The site in question asks an antibody to satisfy two kinds of chemistry at once. Its strands expose aromatic and aliphatic side chains beside an arginine, while the surrounding loops are rich in acids, serines and other polar groups. A binder has to cover the greasy parts without stripping water from polar groups that it cannot pair. The target is a bacterial DUF2185 domain-containing protein, possibly just one domain of it.

Target sequence: MKKWLFNDDPNVAVITTKNILSRKMDITRVFHDSDDGMWQFLDSSEDITENDAVIVGLKEIVDLDKTINELHTLPLGWSAYRDDKNSNWMLHRS

Starting antibody Fv: VH: EVQLQESGAELMKPGASVKISCKATGYKFTEHFTEWIKQRPGHSLEWIGEIDPLHGRLYYNEKVKGKVTFTADASSNTAYMQLSSLTSEDSAVYYCARRGNMNYYWGQGTTLTVSS VL: DIELTQSPATLSVTPGDSVSLSCRASQSVGDQLHWYQQKSHESPRLLIKYADELVSGIPSRFSGSGSGTDFTLSINSVETEDFGVYFCQQLLIAPFTFGGGTKLDIK

Predicted complex (target, then binder):
């Protein structure tokens, strides 16, 4: 039985991109915003705009990319990035 | 072919400010972080920080906060690092770099000399 | 900040000797420890990534080992082109710190 690792509920609203949901791009940048606790899961595309942003449940992101589980303890006000989906996460305090 | 070309050597007086440039070619500048690294003669490499030009995010080593300012100009594919209130401790080679999947792509280094 | 301590500071060897260089982290960095070679007046050159992955084009006499806090760069049968300074860097948590370096001198 697969355990849910995040403290956040699986249904919490998070921000991602159309390209990530369509699997055109990998998740390479993750932000855990201190202001409101929002999670953002972004790609490296220079063309990200409001039209590219999509709100989904956190479980949808984890189901799309299991490596996101490595970030379940990422604190508020921290961010993570990696070069590609096969690379390890590098963490910053935002 | 990935290349980072830094501005030329600088000879500066204490108290002045200097701006070092790093022009990127051979890749999409805004899709990659530009990193800045300091190396004083005979000393180790010191990570200064990085800029994410895509999201406008700046990450400074706390030890250089207030000394260093990063900017970037996407139209010219150029990153900048400004150092203020120069002292002899700022005399060093300054590298810009882009981290890739396989390799770290370094600029040639900019030598800054601060003397009275 | 994660501190990386390299030892020894200087190592003098004869070509053909085998050497090991140490890098110790003040807290675990998993496998996110990378090794560089820097020759005089040059930019650093990546040798080993993720503790033990040899970079394409780097001679097989170089190898890396370790995880967590203790890491080793090994050079089997040192050649004259290997002299220079060797640095480790952690890329887990910013600031992405470097070790103090080990200078490899030809005796």
């Amino acid at each position: 039985m697969k355990k849910w690792l995040f403290n956040d509920d699986p249904n919490v609203a998070v921000i991602t991109t159309k390209n990530i949901l369509s699997r055109k791009m990998d998740i390479t940048r993750v932000f855990h915003d201190s202001d409101d606790g929002m999670w953002q899961f972004l790609d490296s595309s220079e063309d990200i705009t409001e039209n590219d942003a999509v709100i989904v449940g956190l479980k949808e992101i984890v189901d799309l990319d299991k490596t996101i589980n490595e970030l379940h303890t990422l604190p508020l006000g921290w961010s993570a990035y990696r070069d590609d989906k096969n690379s390890n996460w590098m963490l910053h305090r935002s | 072919e990935v290349q980072l070309q830094e501005s030329g050597a600088e000879l500066m007086k204490p108290g002045a400010s200097v701006k070092i440039s790093c022009k990127a070619t051979g890749y999409k500048f805004t899709e990659h972080f530009t990193e800045w690294i300091k190396q004083r003669p005979g000393h180790s490499l010191e990570w200064i920080g990085e800029i994410d030009p895509l999201h406008g995010r700046l990450y400074y080593n706390e030890k250089v906060k207030g000394k260093v300012t990063f900017t970037a100009d996407a139209s010219s594919n150029t990153a900048y690092m400004q150092l203020s209130s120069l002292t002899s401790e700022d005399s060093a080679v300054y590298y810009c770099a882009r981290r890739g999947n396989m390799n770290y792509y370094w600029g040639q280094g900019t030598t800054l000399t601060v003397s009275s | 900040d994660i501190e990386l301590t390299q030892s020894p500071a200087t190592l003098s060897v004869t070509p053909g000797d085998s050497v090991s260089l140490s890098c110790r982290a003040s807290q675990s960095v998993g496998d996110q420890l990378h090794w560089y070679q820097q020759k005089s007046h040059e930019s650093p050159r990546l040798l080993i990534k993720y503790a033990d992955e040899l970079v394409s084009g780097i001679p097989s006499r170089f190898s890396g080992s370790g995880s967590g806090t203790d890491f080793t760069l090994s050079i089997n049968s040192v050649e004259t082109e290997d002299f220079g300074v060797y640095f480790c860097q952690q890329l887990l948590i910013a600031p992405f710190t470097f070790g103090g370096g080990t200078k490899l001198d030809i005796k």

Everything said here about structure and binding comes from computational prediction, not from measurement. HC and LC mark the binder's heavy and light chains, and numbering runs sequentially along each chain rather than following an antibody scheme. Each variant is compared with the reference, the best design so far. At first that is the starting Fv, which cannot be placed on the target with any confidence.

## Variant 1: HC E31D

HC E31D ranks worse than the start. The swap keeps the negative charge in CDR-H1 and shortens its reach by one methylene. Neither design settles into a reliable pose, so there are no contacts to explain the difference, and the glutamate stays.

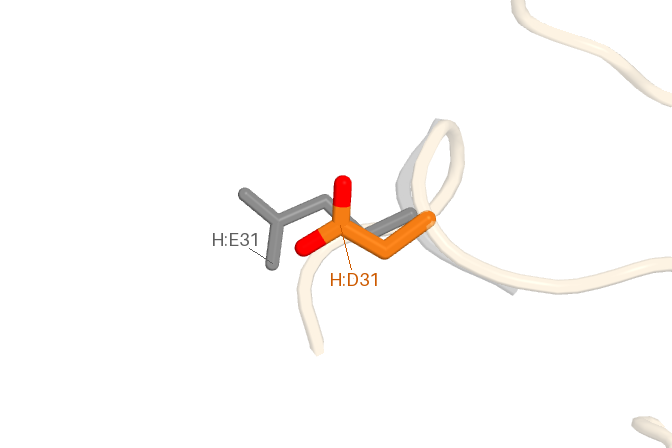
HC E31D, with the old binder laid onto the new pose, the old side chain in gray and the new one in orange; target residues, blue in these close-ups, are too distant to appear. The close-ups each come from a single predicted structure, whose polar contacts are dashed; the description keeps to bonds found in a majority of the models.

## Variant 2: HC F33M + HC E35Q + HC Y59Q + LC I93S

Predicted affinity falls with HC F33M + HC E35Q + HC Y59Q + LC I93S. Together these remove aromatic rings from CDR-H1 and CDR-H2, neutralize an acid and put a small polar residue in CDR-L3. Losing so much hydrophobic surface could hurt, but the placement remains uncertain and no single swap can be blamed. None is kept.

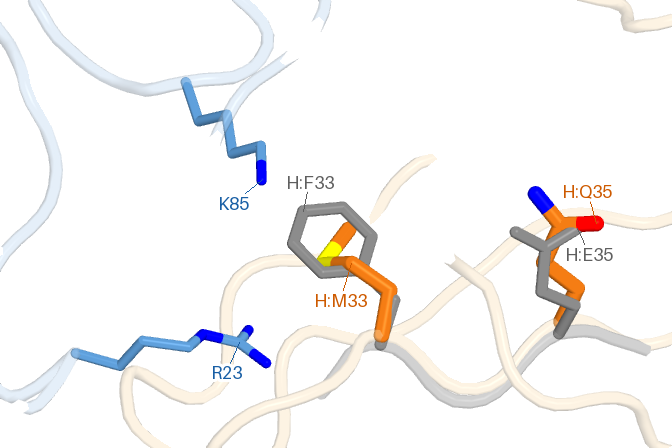
HC F33M and HC E35Q with target R23 and K85, the old binder laid onto the new pose.

## Variant 3: HC E31K + HC F33I + LC Q32N + LC L92K

The set HC E31K + HC F33I + LC Q32N + LC L92K is predicted to bind worse. It makes the binding loops more positive, trades a ring for a branched chain and shortens an amide in CDR-L1. Without a trustworthy complex, the result speaks only to the combination, and the start remains the reference.

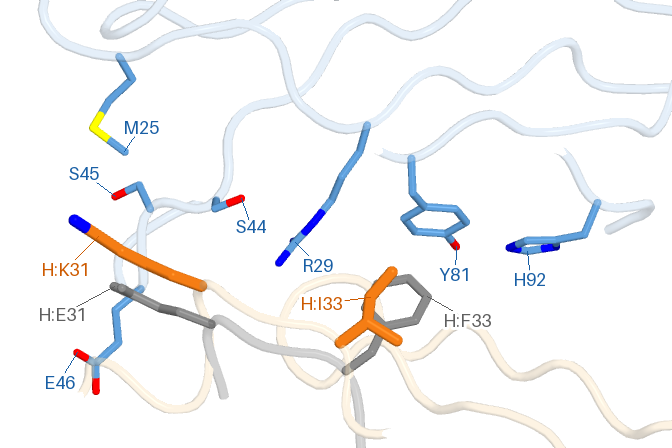
HC E31K and HC F33I among target residues including R29, S44, E46 and Y81.

## Variant 4: HC R57K

With HC R57K, the design ranks worse. Lysine preserves the positive charge in CDR-H2 but lacks the flat guanidinium group that lets arginine stack on rings. The docking is too uncertain to say whether that matters here. Arginine is retained.

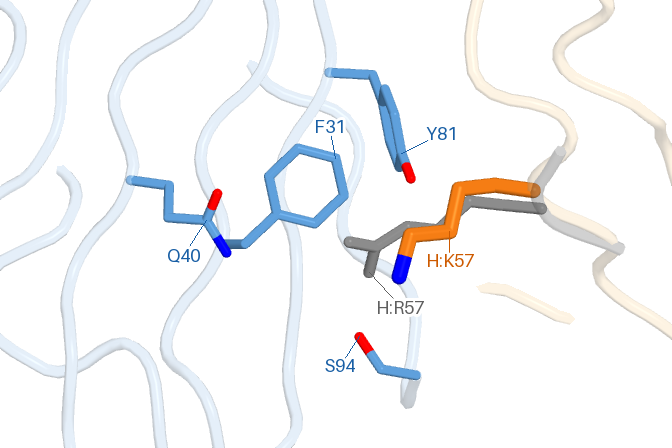
HC R57K with target F31, Q40, Y81 and S94.

## Variant 5: HC F33T + HC E50K + HC R57Y + HC G100S

Combining HC F33T + HC E50K + HC R57Y + HC G100S lowers predicted affinity. All three heavy-chain loops change, with a charge reversal in CDR-H2 and the loss of a flexible glycine in CDR-H3. No dependable binding mode emerges to suggest a cause, and the swaps are dropped.

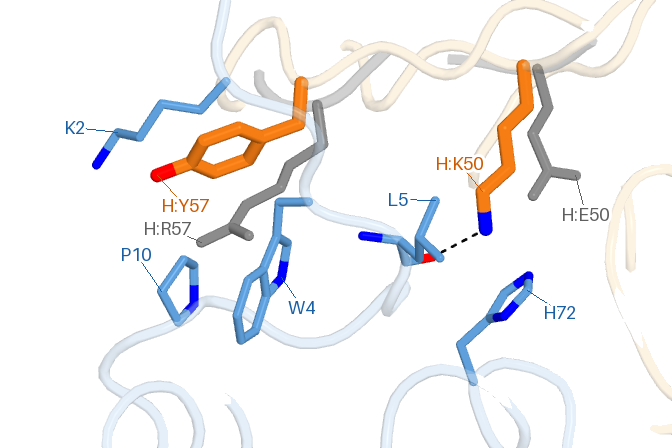
HC R57Y and HC E50K with target K2, W4, L5, P10 and H72, the old binder laid onto the new pose.

## Variant 6: LC Q32N

LC Q32N on its own ranks far better and becomes the reference. The Fv now takes up a well-defined position, with LC N32 lying against target N88 and hydrogen bonding to it. Amides make good partners because each can both donate and accept, and the shorter side chain presumably holds its amide at a more suitable distance with less freedom to lose.

The same swap is part of variant 3, where its companions apparently mask the benefit. A losing combination can contain a valuable change.

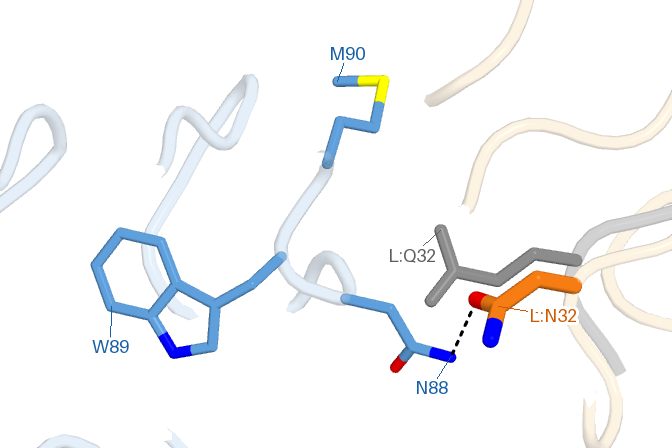
LC Q32N beside target N88, W89 and M90.

## Variant 7: HC G100Y

Predicted affinity falls steeply with HC G100Y. In the reference, this CDR-H3 glycine only grazes target D83; with tyrosine, the complex is no longer reliably placed. The ring may be hard to accommodate in this sequence background, or the loop may miss glycine's flexibility, but the contacts do not settle it. The reference is unchanged.

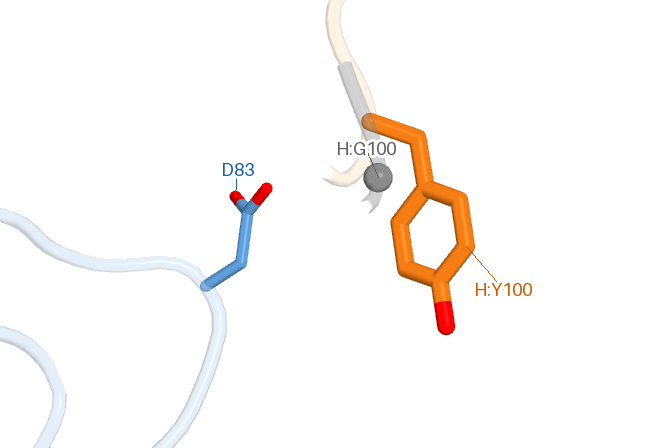
HC G100Y with target D83.

## Variant 8: HC H55L + LC Y50V + LC L92K + LC A94G

HC H55L + LC Y50V + LC L92K + LC A94G is predicted to bind better, and all four swaps go forward. HC H55 hydrogen bonds to target R29 and rests against both R29 and L42. Leucine gives up that bond and covers target R29 and F31, plausibly a good match for an arginine's aliphatic stem and a phenyl ring.

In CDR-L2, LC V50 only just reaches target N88, losing the tyrosine's packing and its hydrogen bond to that residue's backbone. LC positions 92 and 94 keep their main-chain hydrogen bonds with target L91 despite the new side chains, although glycine loses the alanine's contact with target H92.

Elsewhere, HC W47 meets target H92 and HC L54 meets target R29, while HC E31 lets go of target S45 and E46. With gains and losses so interwoven, the credit belongs to the set.

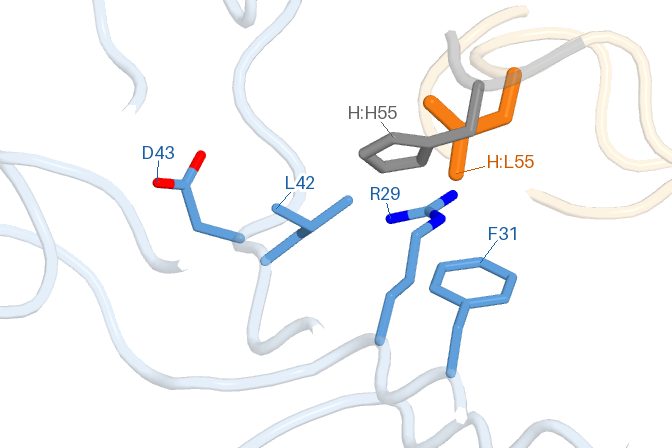
HC H55L with target R29, F31, L42 and D43.

## Variant 9: HC D52Q

HC D52Q ranks far worse and is discarded. The aspartate forms a salt bridge with target R29, the same arginine that HC L55 covers. Glutamine is longer and neutral, and with it the model loses its defined pose. The likely reading is that this charge pair helps anchor CDR-H2, though charge and length change together.

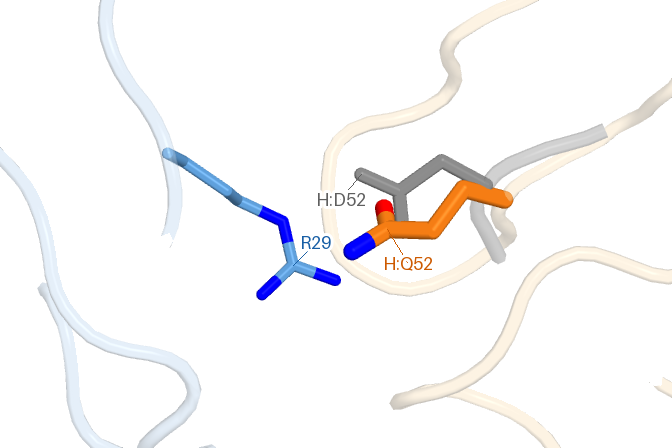
HC D52Q with target R29, the variant laid onto the earlier design's pose.

## Variant 10: LC D31N

Predicted affinity rises with LC D31N, which joins the reference. Aspartate and asparagine both hydrogen bond to target N88, so the contacts alone do not explain the gain. One possibility is that a neutral amide makes the bond at a lower desolvation cost. Unlike HC D52, this acid has no salt bridge to repay the partial burial of its charge.

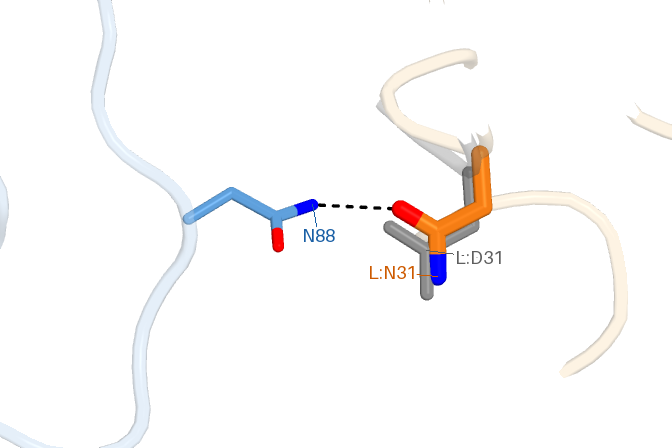
LC D31N next to target N88.

## Variant 11: HC E31K + LC V50Y

The pair HC E31K + LC V50Y ranks worse, so the reference stands. HC E31 brushes target R29, S44 and Y81, whereas lysine brushes only the last two. The restored LC Y50 lies against target N88 again. Beyond the swaps, HC K28 gains a salt bridge with target E46, and LC N32 loses a hydrogen bond to the backbone of target W89.

A positive charge near target R29 may be unwelcome, but the two swaps are not separated. Evidently a new salt bridge does not guarantee a better rank.

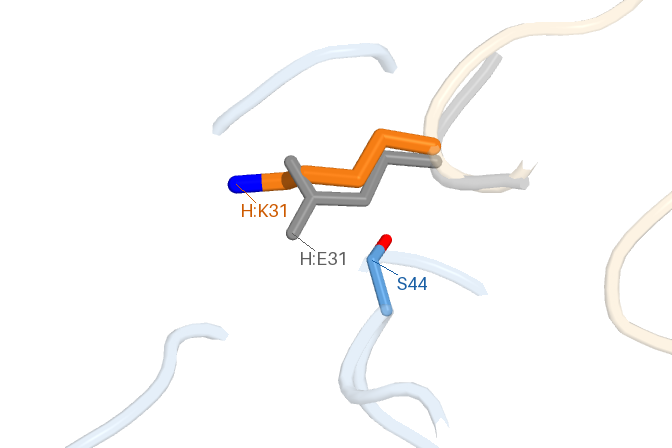
HC E31K with target S44.

## Variant 12: HC L55S + LC F96R

HC L55S + LC F96R is predicted to bind far worse, and neither swap is kept. In the reference, HC L55 covers target R29 and F31, while LC F96 sits against target M90 and H92. The variant has no convincing placement. Serine is probably too small and polar to replace the leucine, and arginine would bring a charge to a patch that suits a ring. Either or both could account for the drop.

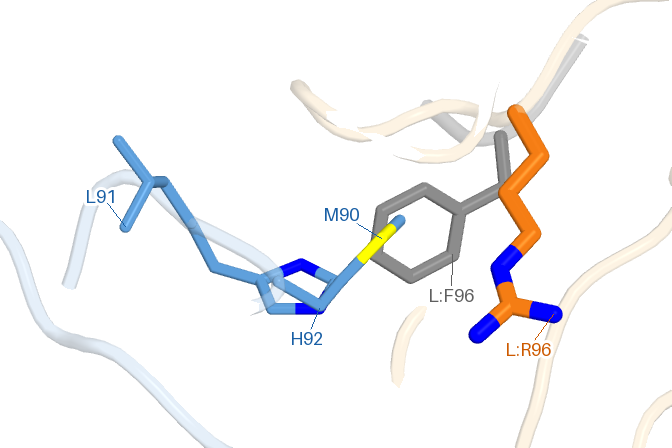
LC F96R with target M90, L91 and H92.

## Variant 13: HC G100Y + LC V50Y

HC G100Y + LC V50Y ranks better and becomes the reference. Both tyrosines turn glancing contacts into real packing: HC Y100 against target D83, and LC Y50 against target N88, with a hydrogen bond to its backbone. HC E31 also settles onto target S44 and S45 and bonds to the backbone of target E46. In exchange, HC R99 leaves target M90, and LC N32 loses its bond to the target W89 backbone.

Each swap has already appeared in a losing variant. Variant 7 even carries both tyrosines, and differs from this design only in lacking HC H55L, LC D31N, LC L92K and LC A94G. Some part of that group seems to make HC Y100 acceptable, perhaps by steadying or shifting the pose.

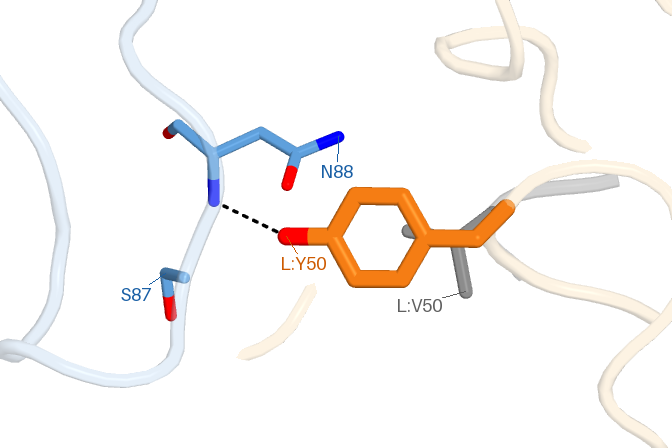
LC V50Y with target S87 and N88.

## Variant 14: LC G94L

With LC G94L, predicted affinity falls sharply, and glycine stays. Its main chain hydrogen bonds to that of target L91, whereas the leucine variant cannot be positioned reliably. Alanine supports the same bond earlier in the run, so glycine is not essential. More likely, the close approach of the two backbones leaves room for only a small side chain.

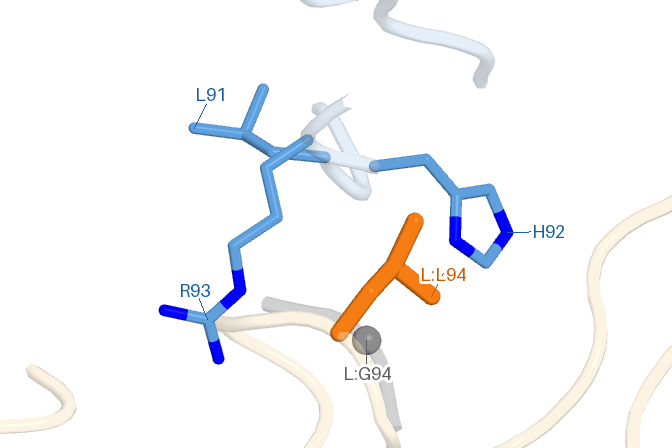
LC G94L with target L91, H92 and R93, the variant laid onto the earlier design's pose.

## Variant 15: HC L55A + HC R57Y

HC L55A + HC R57Y ranks far worse and is not adopted. Alanine scarcely reaches target R29 and loses target F31 altogether. HC Y57 lies against target F31 as the arginine does, while farther away LC F96 loses contact with target Y81. The missing leucine bulk is a plausible cause, consistent with variant 12, but neither variant isolates it, and removing the arginine's charge may also matter.

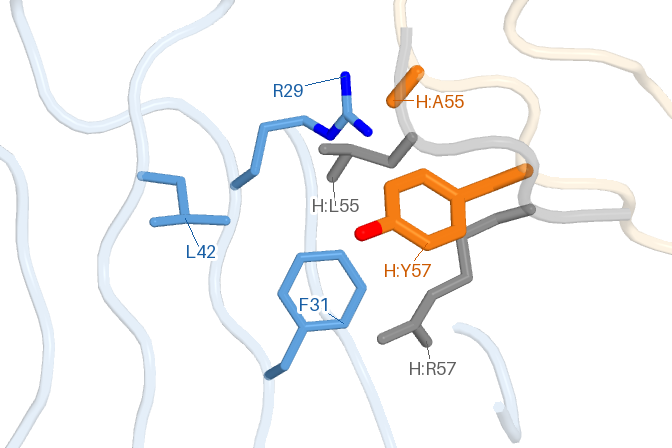
HC R57Y and HC L55A with target R29, F31 and L42.

## The best design and what the target wants

Variant 13 is the best overall and ranks far better than the start, with a confidently modelled interface. Its net changes are HC H55L + HC G100Y + LC D31N + LC Q32N + LC L92K + LC A94G.

Final sequences: VH: EVQLQESGAELMKPGASVKISCKATGYKFTEHFTEWIKQRPGHSLEWIGEIDPLLGRLYYNEKVKGKVTFTADASSNTAYMQLSSLTSEDSAVYYCARRYNMNYYWGQGTTLTVSS VL: DIELTQSPATLSVTPGDSVSLSCRASQSVGNNLHWYQQKSHESPRLLIKYADELVSGIPSRFSGSGSGTDFTLSINSVETEDFGVYFCQQLKIGPFTFGGGTKLDIK

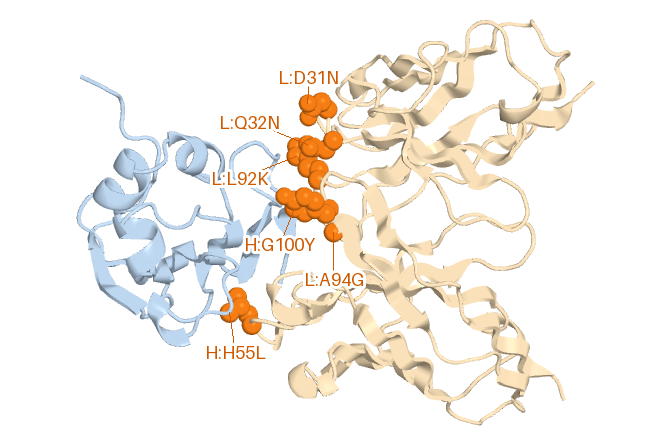
The final complex, with the target in pale blue, the binder in pale orange and the side chains that differ from the start as orange spheres.

Around target N88, the predictions favor short, neutral amides. The asparagines at LC 31 and especially LC 32 are each supported by a single swap. LC Y50 adds packing and a hydrogen bond there, and HC Y100 covers target D83, but these tyrosines improve the rank only as a pair, in a particular background.

Along the strand holding target M90, L91 and H92, the models favor backbone pairing through LC 92 and 94, with a small residue at 94. Hydrophobic side chains surround that pairing: LC L91 on target M90, LC I93 on target W78 and L91, and LC F96 on target Y81, M90 and H92. HC F33 also covers target Y81, and HC E50 hydrogen bonds to target Y81 and H92, although none of these side chains is tested alone.

At target R29 and F31, the favored arrangement is an aspartate at HC 52 for the salt bridge and a leucine-sized hydrophobe at HC 55, with HC R57 against the ring. The predictions argue against replacing that aspartate with a neutral glutamine or putting bulk at LC 94. Less directly, from combined swaps, they also disfavor a small residue at HC 55 and a positive charge at LC 96 or HC 31.